Biochemist: The surface our nanobody covers is a mostly helical face of LuxU, a bacterial phosphorelay protein.

The target sequence is: MDLLNKNKIDTLASEIGQENVPVLLGIFLSELASYEETLRGQEHGDSEYLKEVSHALKSSAASFGADKLCAKAIEIDSMVKLGLDMDVVAEHDDLQRLLKETRERYERLQPSSEA

The starting nanobody is: EVQLVESGGGVVQPGGSLRLSCAASGFTFSRYMMYWYRQAAGIERELIASISSNGIANYVDSVKGRFTISRDNSENTMYLQMNSLRAEDTGLYYCAKQPRALGFNIFGLGGEGLVWGQGTLVTVSS

The two are predicted to dock like this:
């Protein structure tokens, strides 16, 4: 299962146009960074934000081919919807780690300042 | 009731500057990603800039380096500083809000599902 699934990115580009990918990627990265910052500032026992972020990530992560992040978001969202017990501390830590890893991987796709 | 009210549009010569404002009410502004769109006559609205809840800005290529999006969460206001204006920047400028505080709908950035202001007109003419 991939941090970045190139086939899904290629499919997205064909659906929205290659010229639109950079701005949408920037918005996706901004979303991930915002979630990382908020999770870092919260105590690990606070499950409410974890639930909201997991629900929000399912579609954007799927569209951008962030398969690992998408799978984790689906797992947490499913546990919430089914009323299952979860280890909130462990899930919070896992999501924080995956958010950071995914953002760093996708940042490599951005056009950077000239070197 | 959610309200977005744009202001600051006007007539300006090429090379000039304008600062647009978007006053927001009826929701927790600080939690939402916000957008600026523009619409020229006969064309669909186009995204030009976005700003995340914590202030991270993104721009389309046609405005990079000339426009600056910003927000003041304590004043529930988003801004667009427009410098080096060109005739092609003429249009109706809208601020827009996502329907939900979290999440990003890639396919909704064409305008579907967003909450809109009424727009402010910018005319760049010599």
């Amino acid at each position: 299962m991939d941090l970045l699934n190139k086939n899904k990115i290629d499919t997205l580009a064909s659906e929205i146009g290659q010229e639109n990918v950079p701005v949408l990627l920037g918005i996706f990265l901004s979303e991930l960074a915002s979630y990382e910052e908020t999770l870092r500032g919260q105590e690990h026992g606070d499950s409410e934000y974890l639930k909201e972020v997991s629900h929000a990530l399912k579609s954007s992560a799927a569209s951008f081919g962030a398969d690992k992040l998408c799978a984790k978001a689906i797992e947490i969202d499913s546990m919430v919807k089914l009323g299952l017990d979860m280890d909130v501390v462990a899930e919070h830590d896992d999501l924080q780690r995956l958010l950071k890893e995914t953002r760093e991987r996708y940042e490599r796709l951005q056009p950077s300042s000239e070197a | 009731e959610v309200q977005l009210v744009e202001s600051g549009g006007g007539v300006v010569q090429p090379g000039g500057s304008l600062r647009l404002s978007c006053a927001a009410s009826g929701f927790t502004f600080s939690r939402y990603m916000m957008y600026w769109y523009r619409q020229a006559a006969g064309i669909e609205r186009e995204l030009i800039a976005s700003i995340s809840s914590n202030g991270i800005a993104n721009y389309v290529d046609s405005v990079k380096g000339r426009f600056t999006i910003s927000r003041d969460n304590s004043e529930n206001t988003m801004y667009l500083q427009m410098n080096s204006l060109r005739a092609e920047d003429t249009g109706l400028y809208y601020c827009a809000k996502q329907p939900r505080a979290l999440g990003f709908n890639i396919f909704g950035l064409g305008g579907e599902g967003l909450v809109w202001g009424q727009g402010t007109l910018v005319t760049v003419s010599s």

Numbering each chain sequentially, how do they meet?

Structural biologist: Every structure and binding effect we discuss is a prediction, with no measurement behind it. The binder's CDR3 lays Phe104 on a largely hydrophobic patch including target Leu24, Ile27, Phe28 and Phe64, and Leu102 against target Tyr35 and Val53. CDR2 hydrogen-bonds to target Ser30, Ser34 and Glu37.

Biochemist: In the binder, what happens with tryptophan in place of Ser50 in CDR2 and proline in place of Leu109 in CDR3?

Structural biologist: The pair is predicted to impair binding, so we keep the starting design. Ser50 originally rests against target Ile27, and Leu109 against target Leu24. The variant has no reliable placement, so contacts cannot explain the decline.

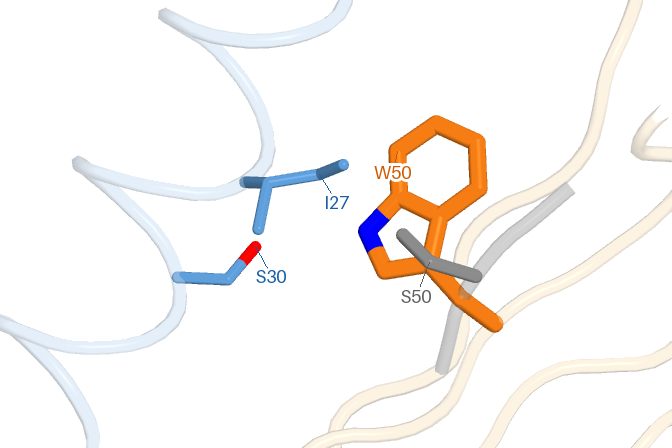
Tryptophan in place of Ser50 near target Ile27 and Ser30, with the old side chain gray, the new orange and target residues blue. Each close-up shows one of several predicted models, with close polar atoms joined by dashes; the discussion ignores those that don't recur across predictions.

Biochemist: And tryptophan in place of Ser50 with tyrosine in place of Gly110 in CDR3?

Structural biologist: Predicted affinity falls, and the starting design stays. Gly110 has no lasting target contact. Both mutations add considerable bulk, but the binding geometry is too uncertain to blame either.

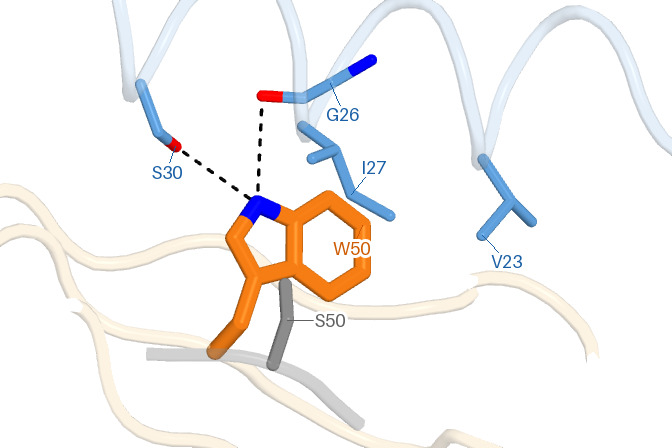
Tryptophan in place of Ser50, beside target Val23, Gly26, Ile27 and Ser30.

Biochemist: What about tryptophan in place of Ser50 with valine in place of Gly108 in CDR3?

Structural biologist: This is predicted to boost binding greatly and becomes the best design so far. Where serine met only target Ile27, Trp50 covers Val23, Gly26 and Ile27 and hydrogen-bonds to Ser30. A broad ring plausibly suits the opening that glycine leaves on a helix. Val108 only grazes target Leu24 and Ile27, but may restrain a loop that was more flexible before. Binder Ile106 and Leu109 gain packing while Met33, Asn54 and Ile56 lose some. Neither mutation earns sole credit.

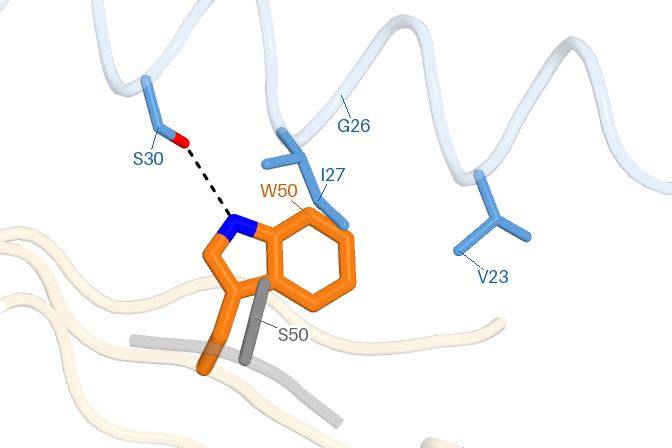
Tryptophan in place of Ser50, with target Val23, Gly26, Ile27 and Ser30.

Biochemist: From there, what about methionine in place of the binder's Tyr35 in CDR1 and lysine in place of Asn105 in CDR3?

Structural biologist: The calculation strongly disfavors them, and both are dropped. Binder Tyr35 merely brushes target Ile27, and Asn105 has no steady partner. They might support the binder's own shape, but without a dependable model of the variant, the cause stays open.

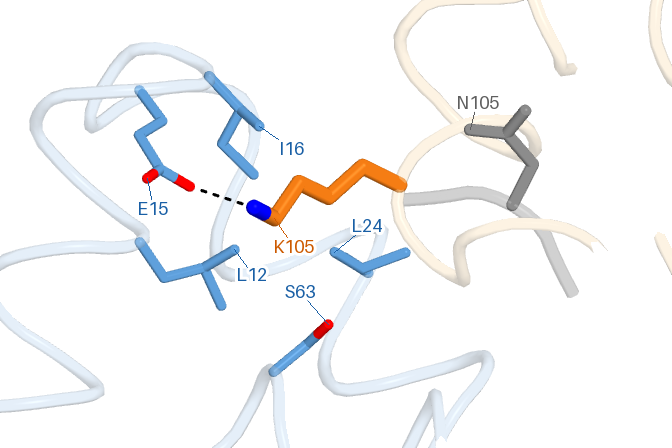
Lysine in place of Asn105, near target Leu12, Glu15, Ile16 and Ser63.

Biochemist: How about tyrosine in place of Trp50 and phenylalanine in place of Val108?

Structural biologist: Predicted affinity falls steeply, so Trp50 and Val108 remain. Tyrosine may not reproduce tryptophan's reach from target Val23 to Ser30, and phenylalanine may crowd the loop. Both are guesses, since no trustworthy arrangement emerges.

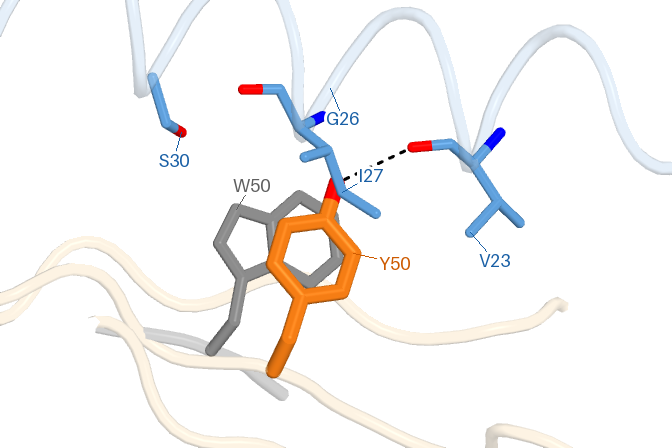
Tyrosine in place of Trp50, beside target Val23, Gly26, Ile27 and Ser30.

Biochemist: And arginine in place of Asn58 in CDR2, with aspartate in place of Gly103 in CDR3?

Structural biologist: That is predicted to diminish binding and is set aside. Arg58 retains the hydrogen bond to target Ser30 and adds packing and a backbone bond at Gly26. However, Gly103's backbone bonds to target Glu31 and Tyr35 vanish, Asp103 only skims target Ser59, and the binder shifts. Perhaps aspartate disturbs the backbone's close approach or is repelled by target Glu31.

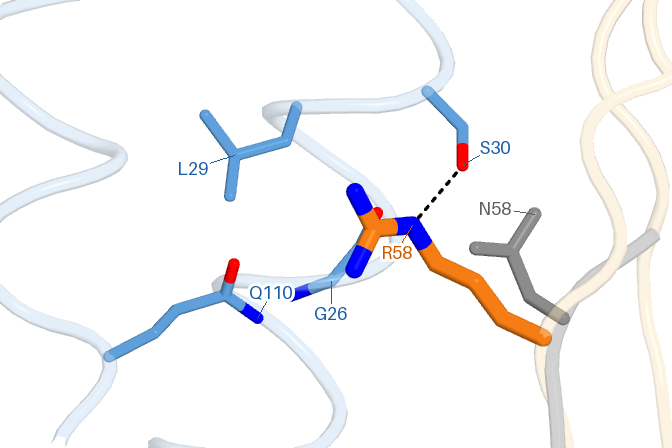
Arginine in place of Asn58, near target Gly26, Leu29 and Ser30.

Biochemist: What about serine in place of Trp50, with arginine in place of Gly111 in CDR3?

Structural biologist: The combination is predicted to be very damaging, so neither is kept. Serine gives up tryptophan's broad packing and its bond to target Ser30, scarcely reaching Ile27. Binder position 111 has no stable contact either way. The missing ring is the likelier cause, although arginine could act indirectly.

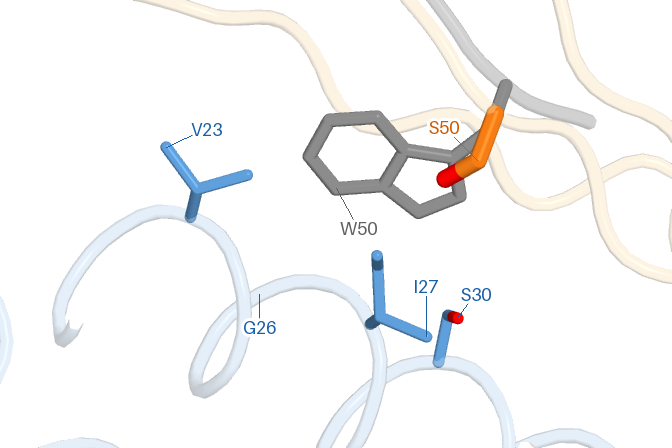
Serine in place of Trp50, with target Val23, Gly26, Ile27 and Ser30.

Biochemist: What does proline in place of Leu109 do alongside tyrosine in place of Gly110?

Structural biologist: Predicted affinity rises, making this the best design so far. Pro109 keeps leucine's contact with target Asn20 and trades Val23 for Leu24. Unlike glycine, Tyr110 lies against target Ile16 and Asn20, hydrogen-bonding to Asn20 and the Ile16 backbone. Tyrosine offers both a ring and a hydroxyl, and proline may hold it in position. Each appeared earlier in a disfavored variant, so the surrounding sequence seems to matter.

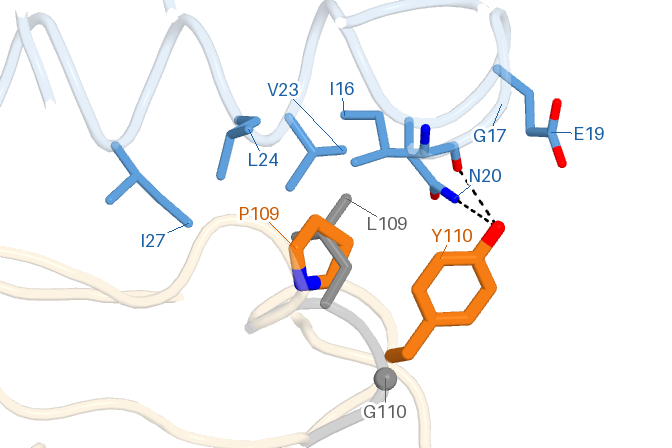
Proline in place of Leu109 and tyrosine in place of Gly110, near target Ile16, Asn20, Val23 and Leu24.

Biochemist: And aspartate in place of Phe104 with phenylalanine in place of Pro109?

Structural biologist: They are predicted to impair binding severely and are discarded. Phe104 normally touches target Leu24, Ile27, Phe28, Glu31, Ser60 and Phe64. The variant cannot be placed reliably, but burying a small charged group there is probably costly, and removing proline may loosen the loop.

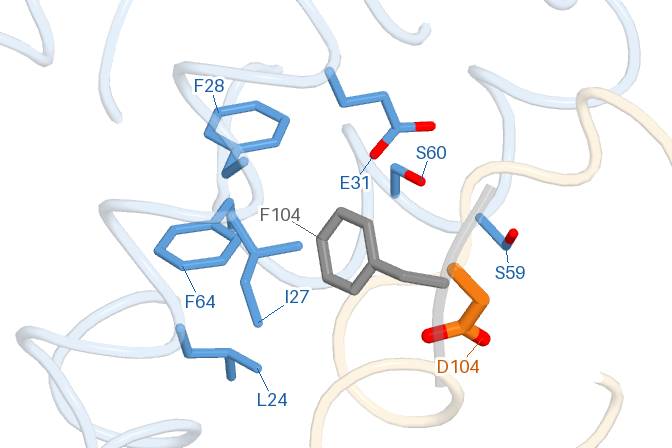
Aspartate in place of Phe104, among target Leu24, Ile27, Phe28, Glu31 and Phe64.

Biochemist: What about glutamate in place of Phe104 and arginine in place of Phe107, also in CDR3?

Structural biologist: Predicted affinity falls sharply, so both phenylalanines stay. Phe107 leans on target Ile16, so each mutation swaps a nonpolar contact for a charge that prefers water. That likely hurts, though the new contacts are uncertain.

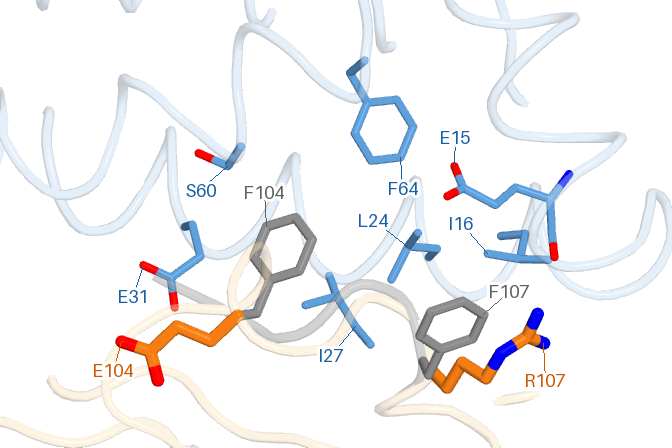
Glutamate in place of Phe104 and arginine in place of Phe107, overlaid on the earlier design's pose near target Ile16, Leu24, Glu31 and Phe64.

Biochemist: How about leucine in place of Pro109 and proline in place of Tyr110?

Structural biologist: This variant is heavily disfavored by the calculation and goes no further. Leu109 meets target Asn20 and Val23, but Pro110 replaces none of tyrosine's packing or hydrogen bonds. Binder Phe107 also leaves target Ile16, suggesting that this edge of the interface loosens.

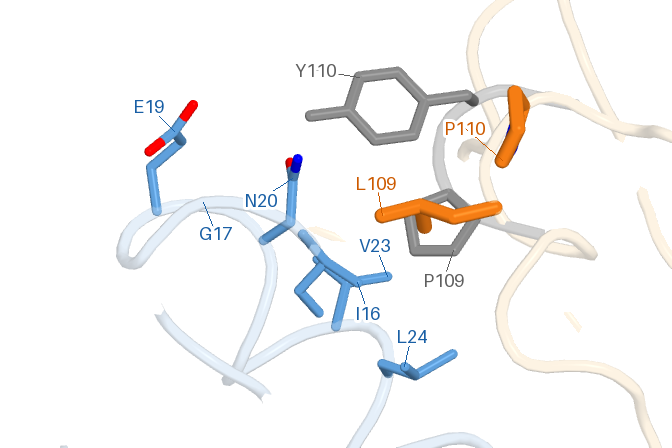
Leucine in place of Pro109 and proline in place of Tyr110, near target Ile16, Asn20 and Val23.

Biochemist: And glycine in place of Leu102 with serine in place of Ile106, both in CDR3?

Structural biologist: Binding is predicted to diminish greatly, so neither carries forward. In the best design so far, Leu102 sits against target Tyr35, Glu52 and Val53, and Ile106 against target Leu12, Ile16 and Leu24. Smaller residues presumably leave those surfaces uncovered, although no convincing complex is available to show it.

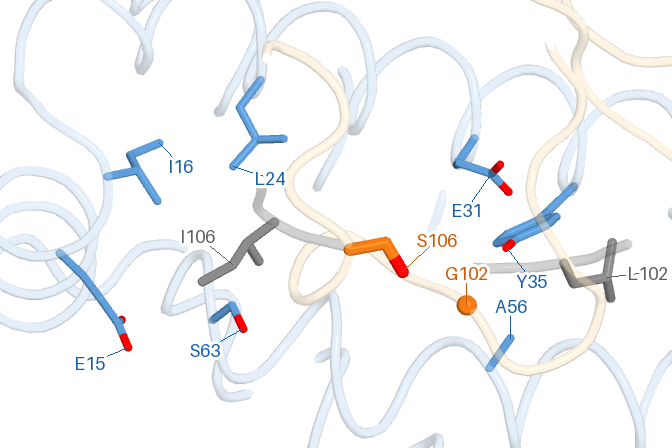
Glycine in place of Leu102 and serine in place of Ile106, overlaid on the earlier design's pose near target Ile16, Leu24 and Tyr35.

Biochemist: What about leucine in place of Asn58 and tryptophan in place of Phe104?

Structural biologist: These are predicted to be highly damaging, and both are left behind. Leucine's side chain cannot make Asn58's hydrogen bond to target Ser30, and tryptophan may be too large for phenylalanine's site. With the geometry unresolved, either or both could be responsible.

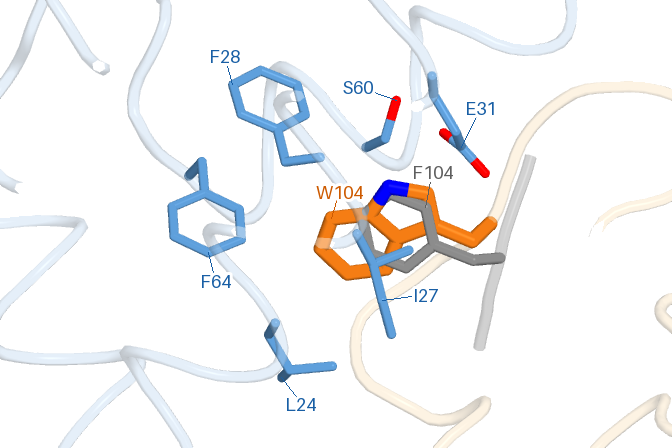
Tryptophan in place of Phe104, among target Leu24, Ile27, Phe28 and Phe64.

Biochemist: And leucine in place of Pro109 with arginine in place of Tyr110?

Structural biologist: Predicted affinity falls, so proline and tyrosine stay. Leu109 again meets target Asn20 and Val23. Arg110 hydrogen-bonds to the backbone of target Glu15 but loses tyrosine's hold on Ile16 and Asn20. That bond may explain why, beside the same leucine, arginine costs less than proline.

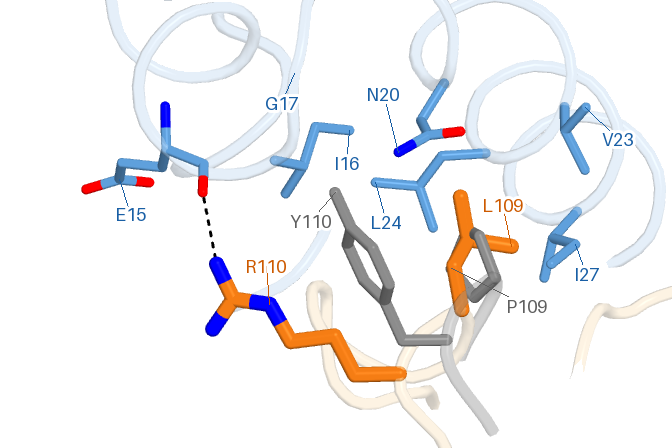
Leucine in place of Pro109 and arginine in place of Tyr110, near target Glu15, Ile16, Asn20 and Val23.

Biochemist: What about serine in place of Ala57 in CDR2 and glutamate in place of Ala101 in CDR3?

Structural biologist: The pair is predicted to improve binding and joins the best design so far. Their own contacts don't explain it: neither alanine nor Ser57 steadily touches the target, and Glu101 sits near the like charge of target Glu52. Elsewhere, binder Asn54 gains packing and a hydrogen bond with target Ser34, and Ile56 reaches target Ser30, while binder Met33 and Tyr35 lose packing. CDR2 may settle better, but that is an inference.

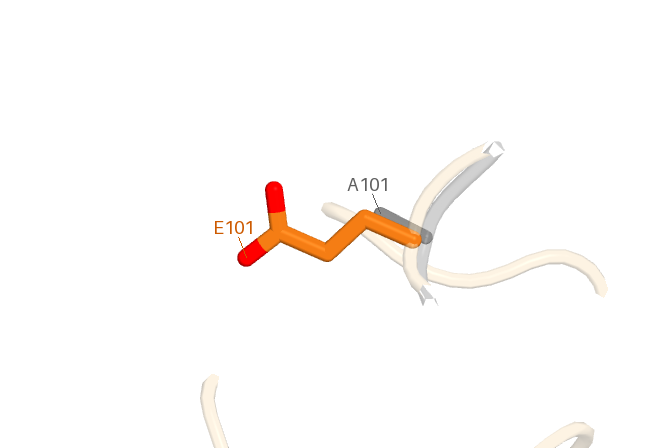
Glutamate in place of Ala101, with no target residue close enough to be drawn.

Biochemist: How about phenylalanine in place of both Leu102 and Ile106?

Structural biologist: The calculation disfavors this, so leucine and isoleucine remain. Phe102 keeps leucine's partners and adds target Tyr49. Phe106 retains target Leu24 but exchanges Leu12 and Ile16 for Ser60, Ser63 and Phe64. Meanwhile, binder Phe104 loses target Ser60, and Trp50 and Val60 lose target Val23. The larger rings may gain contacts at the expense of the overall fit.

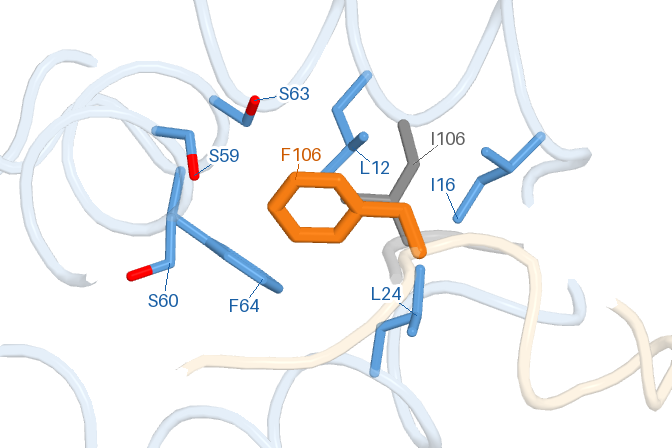
Phenylalanine in place of Ile106, near target Leu12, Ile16, Leu24, Ser60 and Phe64.

Biochemist: And phenylalanine in place of Pro109 with leucine in place of Tyr110?

Structural biologist: Predicted affinity falls a long way, and neither is adopted. Phe109 adds target Val23 to proline's partners, but Leu110 finds no lasting contact, and binder Phe107 loses target Ile16. Hydrophobic bulk alone apparently cannot replace the proline and tyrosine pair.

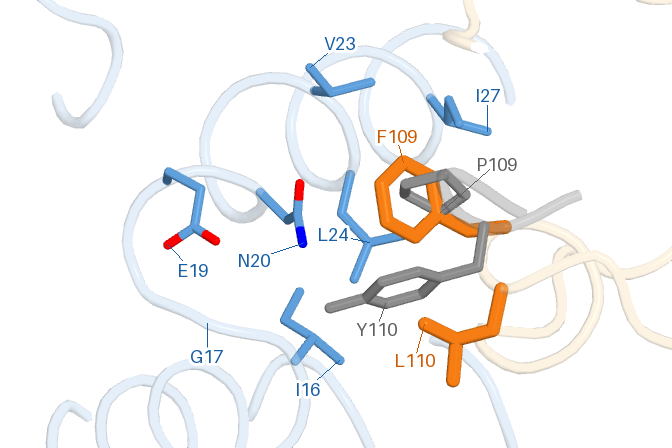
Phenylalanine in place of Pro109 and leucine in place of Tyr110, near target Ile16, Asn20, Val23 and Leu24.

Biochemist: Which design comes out best overall?

Structural biologist: The one carrying Trp50, Ser57, Glu101, Val108, Pro109 and Tyr110. It is predicted to bind far better than the start, and its interface is confidently modelled.

Its sequence is: EVQLVESGGGVVQPGGSLRLSCAASGFTFSRYMMYWYRQAAGIERELIAWISSNGISNYVDSVKGRFTISRDNSENTMYLQMNSLRAEDTGLYYCAKQPRELGFNIFVPYGEGLVWGQGTLVTVSS

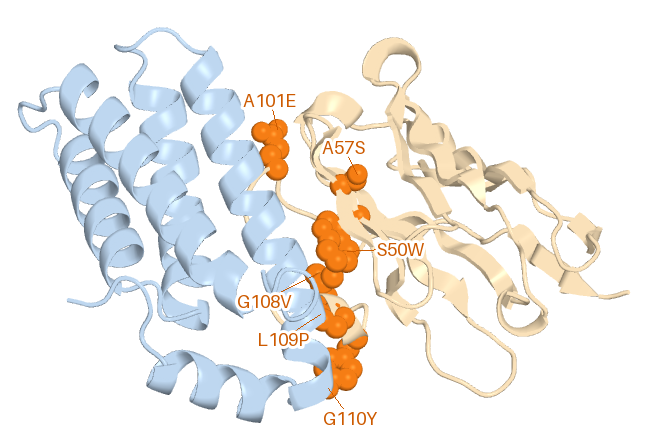
The whole final complex, with the target pale blue, the binder pale orange and side chains that differ from the start as orange spheres.

Biochemist: So what does this target want from a binder?

Structural biologist: The predictions favor a closely fitted hydrophobic CDR3: phenylalanine at 104 on the central patch, aliphatic side chains at 102 and 106, and Phe107 against target Ile16. Glycine at 103 appears to let the backbone bond to target Tyr35. Around that core, they favor aromatics that both pack and hydrogen-bond, namely Trp50 across target Val23 to Ser30, accompanied by Val108, and Tyr110 at target Ile16 and Asn20, accompanied by Pro109. Ser57 and Glu101 are favored together for unclear reasons.

They disfavor variants that put charges at 103, 104 or 107, shrink or enlarge 102 and 106 together, or replace Trp50, Phe104 or Tyr110. Because the mutations come in pairs, these preferences are firmer for combinations than for any single residue.